The starting design is a 75-residue minibinder with two helices joined by a loop. It lies across the strands of its target, a MipA/OmpV family protein from Hyphomicrobiales.

Target: MVLSRIANPKAAVVVGCLSGMLFSACSSHAADTSADTDNRWTVTLGGAVELAPSYPGSKQYTFGVIPSFDIRRFGEPEENSAPDDNLDYTVFSGHGLEVGPVVGFRDSRSSKSTNLDGLKNVEFDIDAGVFVQYWIKPDVWRVRSEIRQALSNGSGLVVDIGSDWFQPLSEKWLLSAGPRATFGDTSYMNKYFGVSATEASRNGRIDAFDASAGIKSVGFTVSATYTISPDMSVQLYNRFERLVGDAADSPVTSELGTRNQNTVGIAFNKSFDISF

Starting binder: SRIERLAIIIIILVFGIFNTISLIFQADDDADDEDESEEERKARKEFVIKILKLQIKLLKEAWEEWKEEVAKANQ

The predicted pose of the binder on its target:
Amino acid sequence: MVLSRIANPKAAVVVGCLSGMLFSACSSHAADTSADTDNRWTVTLGGAVELAPSYPGSKQYTFGVIPSFDIRRFGEPEENSAPDDNLDYTVFSGHGLEVGPVVGFRDSRSSKSTNLDGLKNVEFDIDAGVFVQYWIKPDVWRVRSEIRQALSNGSGLVVDIGSDWFQPLSEKWLLSAGPRATFGDTSYMNKYFGVSATEASRNGRIDAFDASAGIKSVGFTVSATYTISPDMSVQLYNRFERLVGDAADSPVTSELGTRNQNTVGIAFNKSFDISF
Amino acid sequence: SRIERLAIIIIILVFGIFNTISLIFQADDDADDEDESEEERKARKEFVIKILKLQIKLLKEAWEEWKEEVAKANQ
């Protein structure tokens, strides 16, 4: 399951429409049980509601709606995944190694009607890149990295690194837990954590700050997934992050926000068999 | 061992519960945020409480299993 937080209502509608278009196309053959097995696939669609910081460094919390999508060949078991995996597809696999494209989203930040008055707005963005993951123990323990470049707005490069342990608690409950680290290039770090001299003057409450490429945060993600039926699941999750380095030292965080960034959410997923 | 895995799961669940509880307290601290309606504040609190109840249920299940495994080991 892949989740990305979207706080912008217009961006949430766009992502929802893309997911809905895939869902509509997939539903046309639900009753065809005689389809050729070479052309049979399982698609998992889902969504989450979460409560998370309004933007990186914020002390205010807002609801987000996150869509998810997965596709695999019919009869292939669904691999365990973390709630904060971005939208991906495995192109190469072997000996526990999986590599492929990944797509994620970048949160917007409005300076209006907030303590950020006078600072630049940060626009919603889509990023794309490559994920690499390795199953140290199949479906039990993995390490994963995503390298994603924002496609517009000069919002830069992000690298996410993490590891996950998956442990059944019962026949219907699966728990996961693992550490996270996030890195940004200079463009990313300055987009969210930089303050120009002009911005500082307009805001009047904070000094200018120049952020360098480096570590943004360290954290830990946990989840509990309940299998309602073979094709339906519900997942509870928490993500804890501590902003560090320039992300922590930025006045956006240290003066106007907070370093501890908490997320809690619930997701629902449903799988469908389709034929092409 | 299963006892050790259950203990780790219990610790992780407790940590998640503390994180969820902190969001309840933060909602009360945001009561003077001028851009937030009472309806929004109530919705956030209700959502967090529902998640917390589910987390506590999972913790109780893990705790009972851990006690059972410890009892077996002491036989």

On helix 1, I9, I12, L13, F15 and L23 cover mostly nonpolar target side chains, while N19, T20 and S22 hydrogen-bond to the target's N238 or N262. Helix 2 sets R44 and F47 against the target's L51 and F63, and reaches target W173 with L58.

The structures here are computed, so every effect on binding is a prediction, not a measurement. Each design mutates the parent, meaning the best binder so far.

## Design 1: positions 23 and 43

If the binder is mutated from L to A at position 23 and A to K at position 43, it is predicted to bind far less strongly. L23 rests on the target's Y61 and V264, and A43 on its F63. No reliable pose emerges. Alanine may leave a hydrophobic gap, but neither mutation is tested alone.

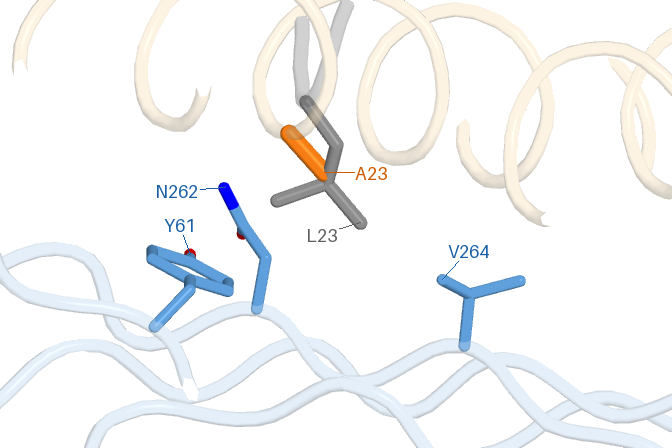
L to A at position 23, with the old side chain gray, the new one orange, and target Y61, N262 and V264 blue. In every panel, a dashed line is a polar contact in that particular model; a bond that most other predictions lack is treated as absent in the text.

## Design 2: positions 16 and 61

Following G to Y at position 16 and E to H at position 61, the binder is expected to bind less tightly. G16 grazes target N238, and E61 grazes target W173. The variant's placement is uncertain, though a tyrosine ring could crowd a spot where glycine fits.

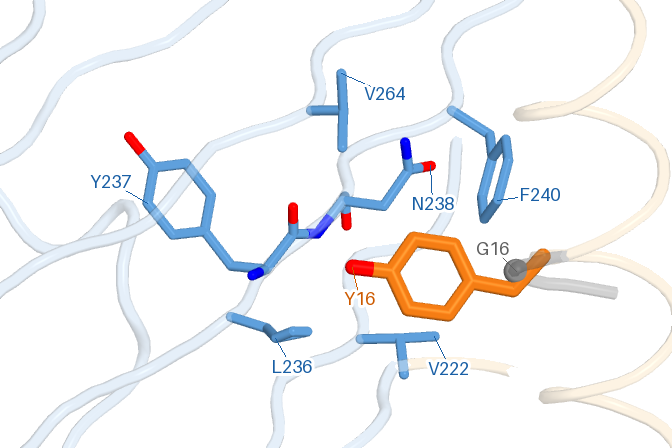
G to Y at position 16, near target V222, L236, N238 and F240.

## Design 3: positions 9 and 62

I to K at position 9 with A to V at position 62: a probable impairment in modelled binding. I9 lies against the target's Q167 and L175, while A62 just reaches its L169. The mutant has no dependable pose; placing a charge beside target L175 is one plausible cost.

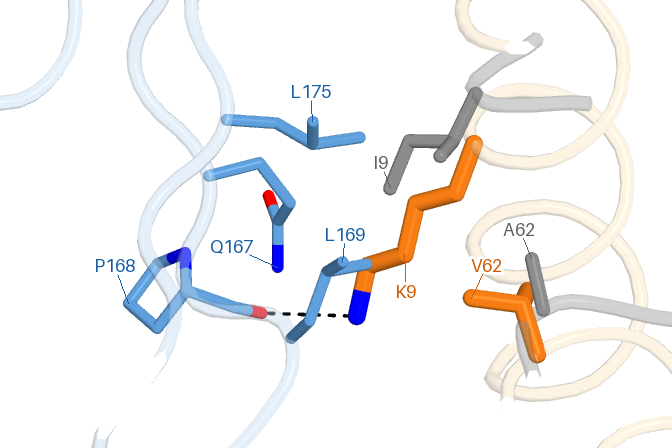
I to K at position 9 and A to V at position 62, with target Q167, L169 and L175.

## Design 4: positions 15, 44 and 47

If the binder takes F to Y at position 15, R to V at position 44 and F to E at position 47, predicted binding is far weaker. F15 meets target F240, R44 spans target L51, Y61 and F63, and F47 covers a broad patch including target V49, L51 and I266. The new contacts are uncertain, but valine lacks arginine's reach, and glutamate seems ill suited to so greasy a surface.

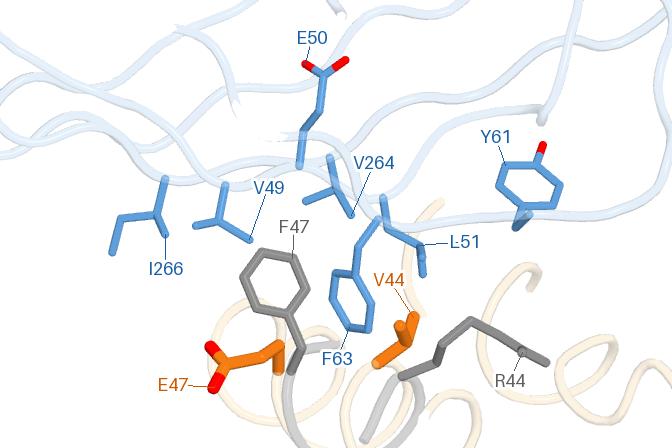
F to E at position 47 and R to V at position 44, overlaid on the parent's pose near target L51, Y61, F63 and I266.

## Design 5: positions 8 and 25

Following I to T at position 8 and F to A at position 25, the binder is predicted to bind more tightly. Both mutations reduce hydrophobic bulk, but neither position holds a steady target contact before or after, so contacts do not explain the gain. This design replaces the starting binder as parent.

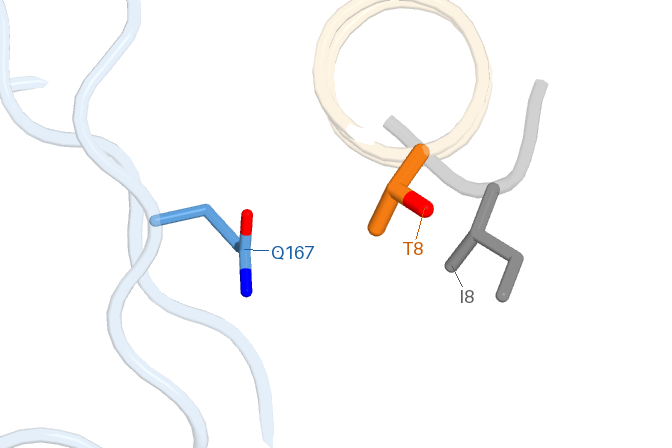
I to T at position 8, with target Q167.

## Design 6: positions 28 and 32

D to E at position 28 with D to V at position 32: a likely loss of computed affinity. Position 28 stays off the interface, and V32, in the loop, only brushes target Q60. Elsewhere some contacts form, while I51 loses target I266 and A62 loses target L169, so the cost may be indirect.

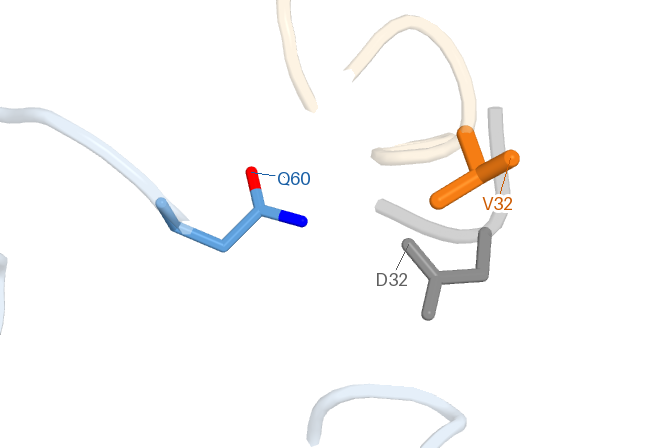
D to V at position 32 beside target Q60, with the parent overlaid on the new pose.

## Design 7: positions 16 and 44

If the parent receives G to N at position 16 and R to M at position 44, it is expected to bind far less strongly. G16 bonds to target N238 through its backbone; N16 also hydrogen-bonds there and adds packing. M44 keeps arginine's partners, so local contacts do not explain the drop. However, I9, L13 and F15 lose contacts, suggesting that helix 1 sits less snugly.

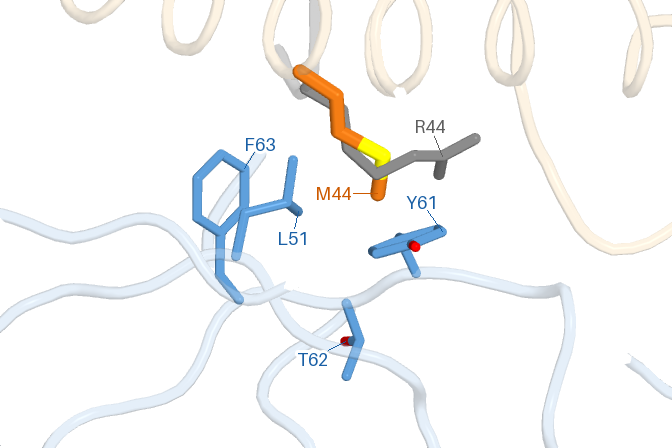
R to M at position 44, with target L51, Y61 and F63.

## Design 8: positions 26, 30 and 65

Following Q to H at position 26, D to Y at position 30 and E to M at position 65, modelled binding is much looser. Q26 leans on target Y61 and hydrogen-bonds to it, whereas D30 and E65 merely skim the target's K59 and L169. Histidine may miss that bond, although no trustworthy pose confirms this.

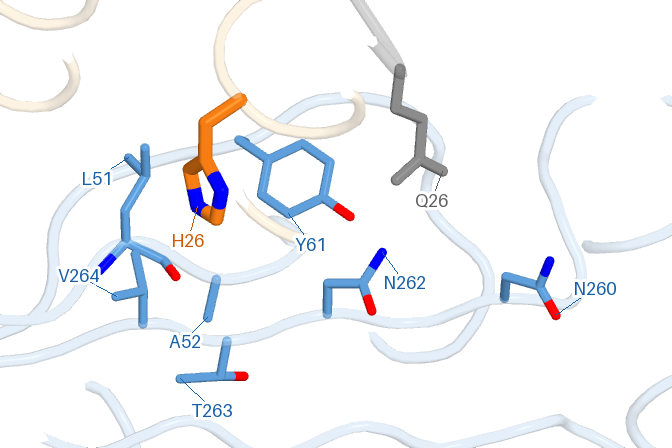
Q to H at position 26, overlaid on the parent's pose near target Y61 and N262.

## Design 9: positions 23 and 44

L to K at position 23 with R to K at position 44: a large predicted impairment. L23 nestles among the target's Y61, N262 and V264, and R44 lies over its L51, Y61 and F63. The variant cannot be placed reliably. Lysine may bury a charge at 23, and at 44 it lacks the flat guanidinium group that suits aromatic rings.

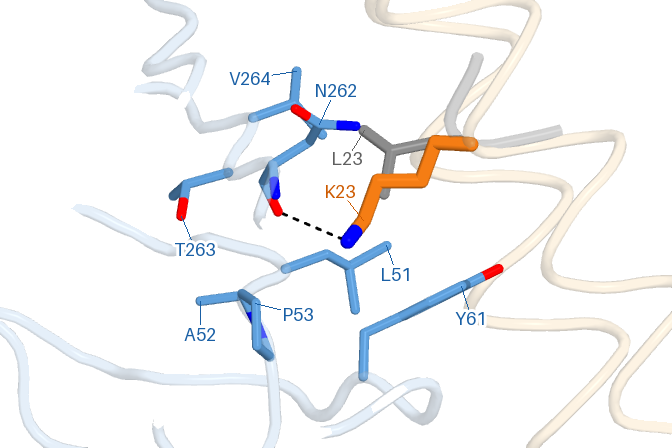
L to K at position 23, with target Y61, N262 and V264.

## Design 10: positions 13, 19 and 51

If the mutations are L to F at position 13, N to E at position 19 and I to K at position 51, the binder is predicted to hold far less strongly. L13 touches target L175, N19 bonds to target N238 and N262, and I51 covers target V264 and I266. No clear pose results, perhaps because two charges enter a neutral part of the interface.

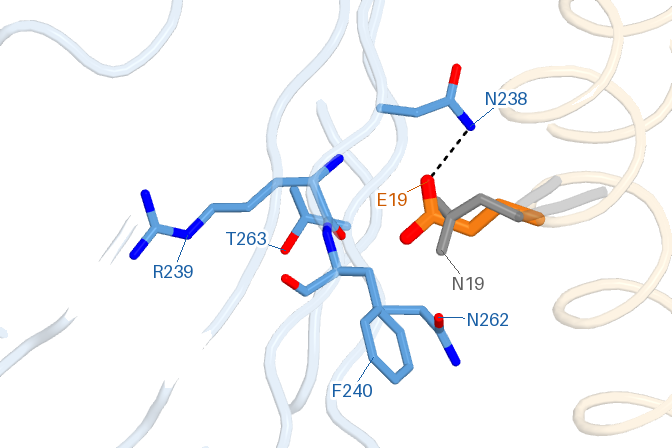
N to E at position 19, with target N238, F240 and N262.

## Design 11: positions 5 and 43

Following R to E at position 5 and A to K at position 43, the binder is expected to bind more tightly. E5 meets target Q167 as arginine does, and K43 touches target F63 more lightly than alanine. L23 gains the target's L51 and T263, but other contacts disappear, leaving the cause unclear. This becomes the parent, and its tolerance of K43 points toward position 23 as the problem in design 1.

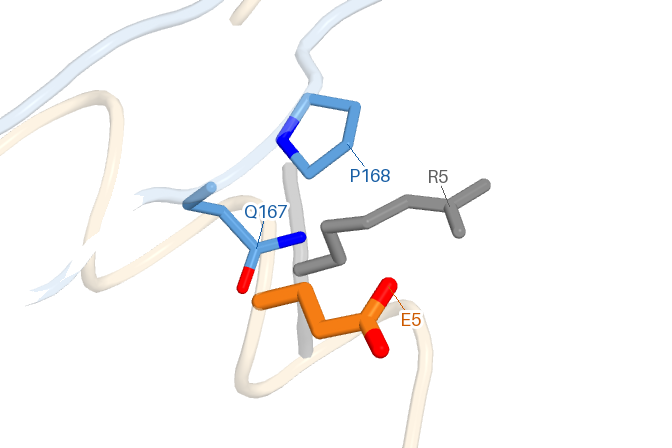
R to E at position 5, with target Q167 and P168.

## Design 12: positions 5, 48 and 58

E to R at position 5, V to L at position 48 and L to P at position 58: a probable wash in predicted binding. In the parent, E5 meets target Q167, V48 grazes target L51, and L58 rests on target W173. The variant adopts a different pose in which none of the new residues makes steady contact. The parent stays.

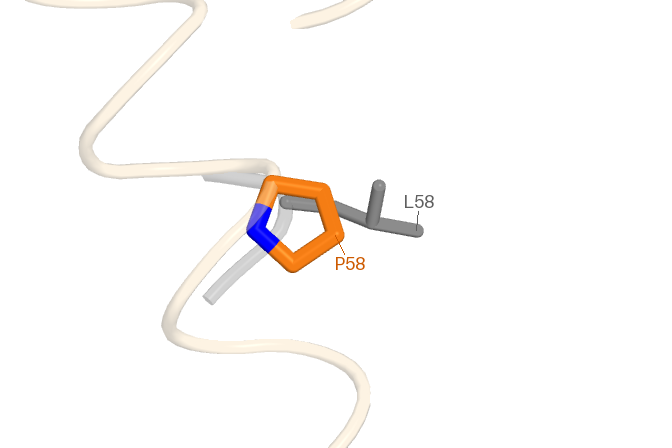
L to P at position 58, with the parent overlaid on the new pose and no target residue close enough to draw.

## Design 13: positions 25, 43 and 58

If the parent takes A to F at position 25, K to A at position 43 and L to P at position 58, it is predicted to bind more strongly. Position 25 remains off the interface, and position 43 still brushes target F63. P58 keeps leucine's contact with target W173, while E61 newly meets target L169 and hydrogen-bonds to target S170. Proline can bend a helix and might reposition E61, but design 12 also carries it without a gain. All three mutations are kept.

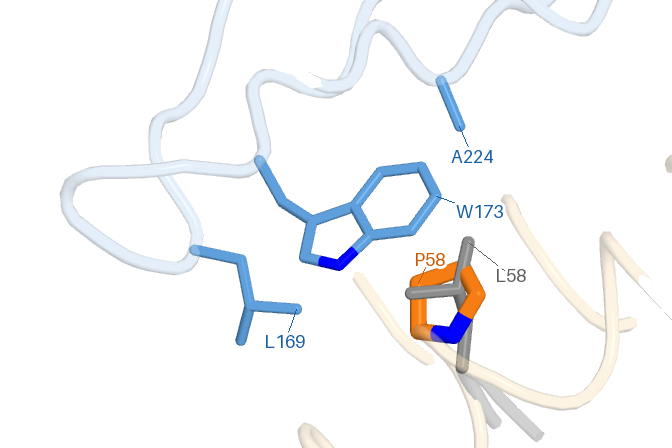
L to P at position 58, with target L169, W173 and A224.

## Design 14: positions 47 and 62

Following F to Y at position 47 and A to S at position 62, computed binding is less tight. F47 covers the patch around target L51 and F63, and A62 meets target L169. The pose changes, and neither replacement keeps a steady contact. Each adds a hydroxyl, which may be costly to bury against nonpolar side chains.

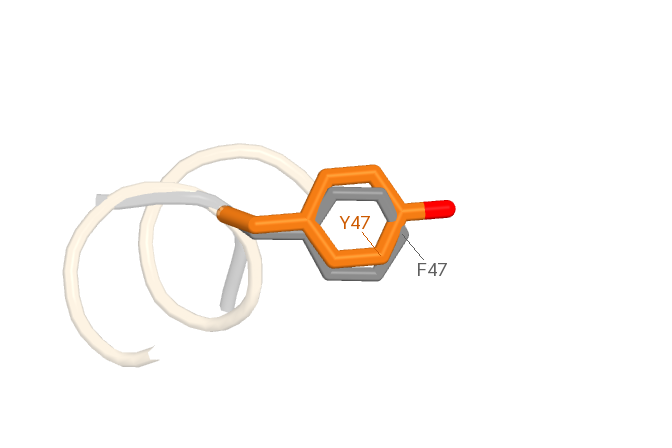
F to Y at position 47, with the parent overlaid on the new pose and no target residue within drawing range.

## What the target favors

Design 13 is the best overall, with a confidently modelled interface and far better predicted binding than the start. Its net mutations are R to E at position 5, I to T at position 8 and L to P at position 58.

Final binder: SRIEELATIIIILVFGIFNTISLIFQADDDADDEDESEEERKARKEFVIKILKLQIKPLKEAWEEWKEEVAKANQ

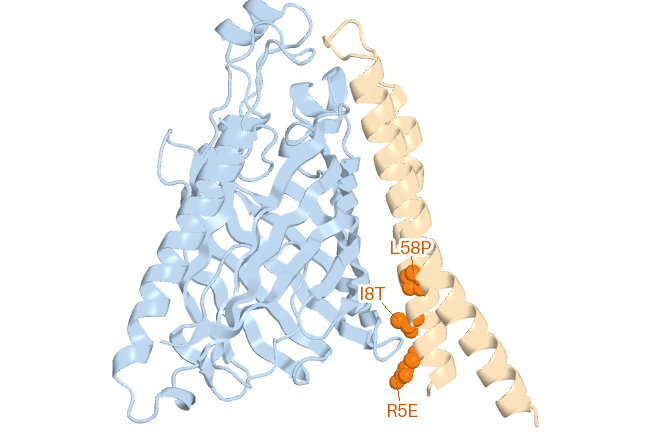
The final complex, with the target pale blue, the binder pale orange and side chains that differ from the start as orange spheres.

The predictions favor a hydrophobic binder face across the target's strands: I9, I12, L13, F15 and L23 on helix 1, and F47, I51 and L54 on helix 2. Around target N238 they favor tiny G16 and neutral, polar N19, T20 and Q55. The long side chains of Q26 and R44 suit target Y61, while P58, E61 and A62 meet the edge formed by target L169, S170 and W173.

Because the mutations come in groups, lessons about single positions remain inferences. The modelled gains arise at the margins and leave the central residues intact. The predictions argue against charge at binder positions 9, 19, 23, 47 and 51, extra bulk at 16, a smaller side chain at 23, replacing R44, and hydroxyls at 47 and 62.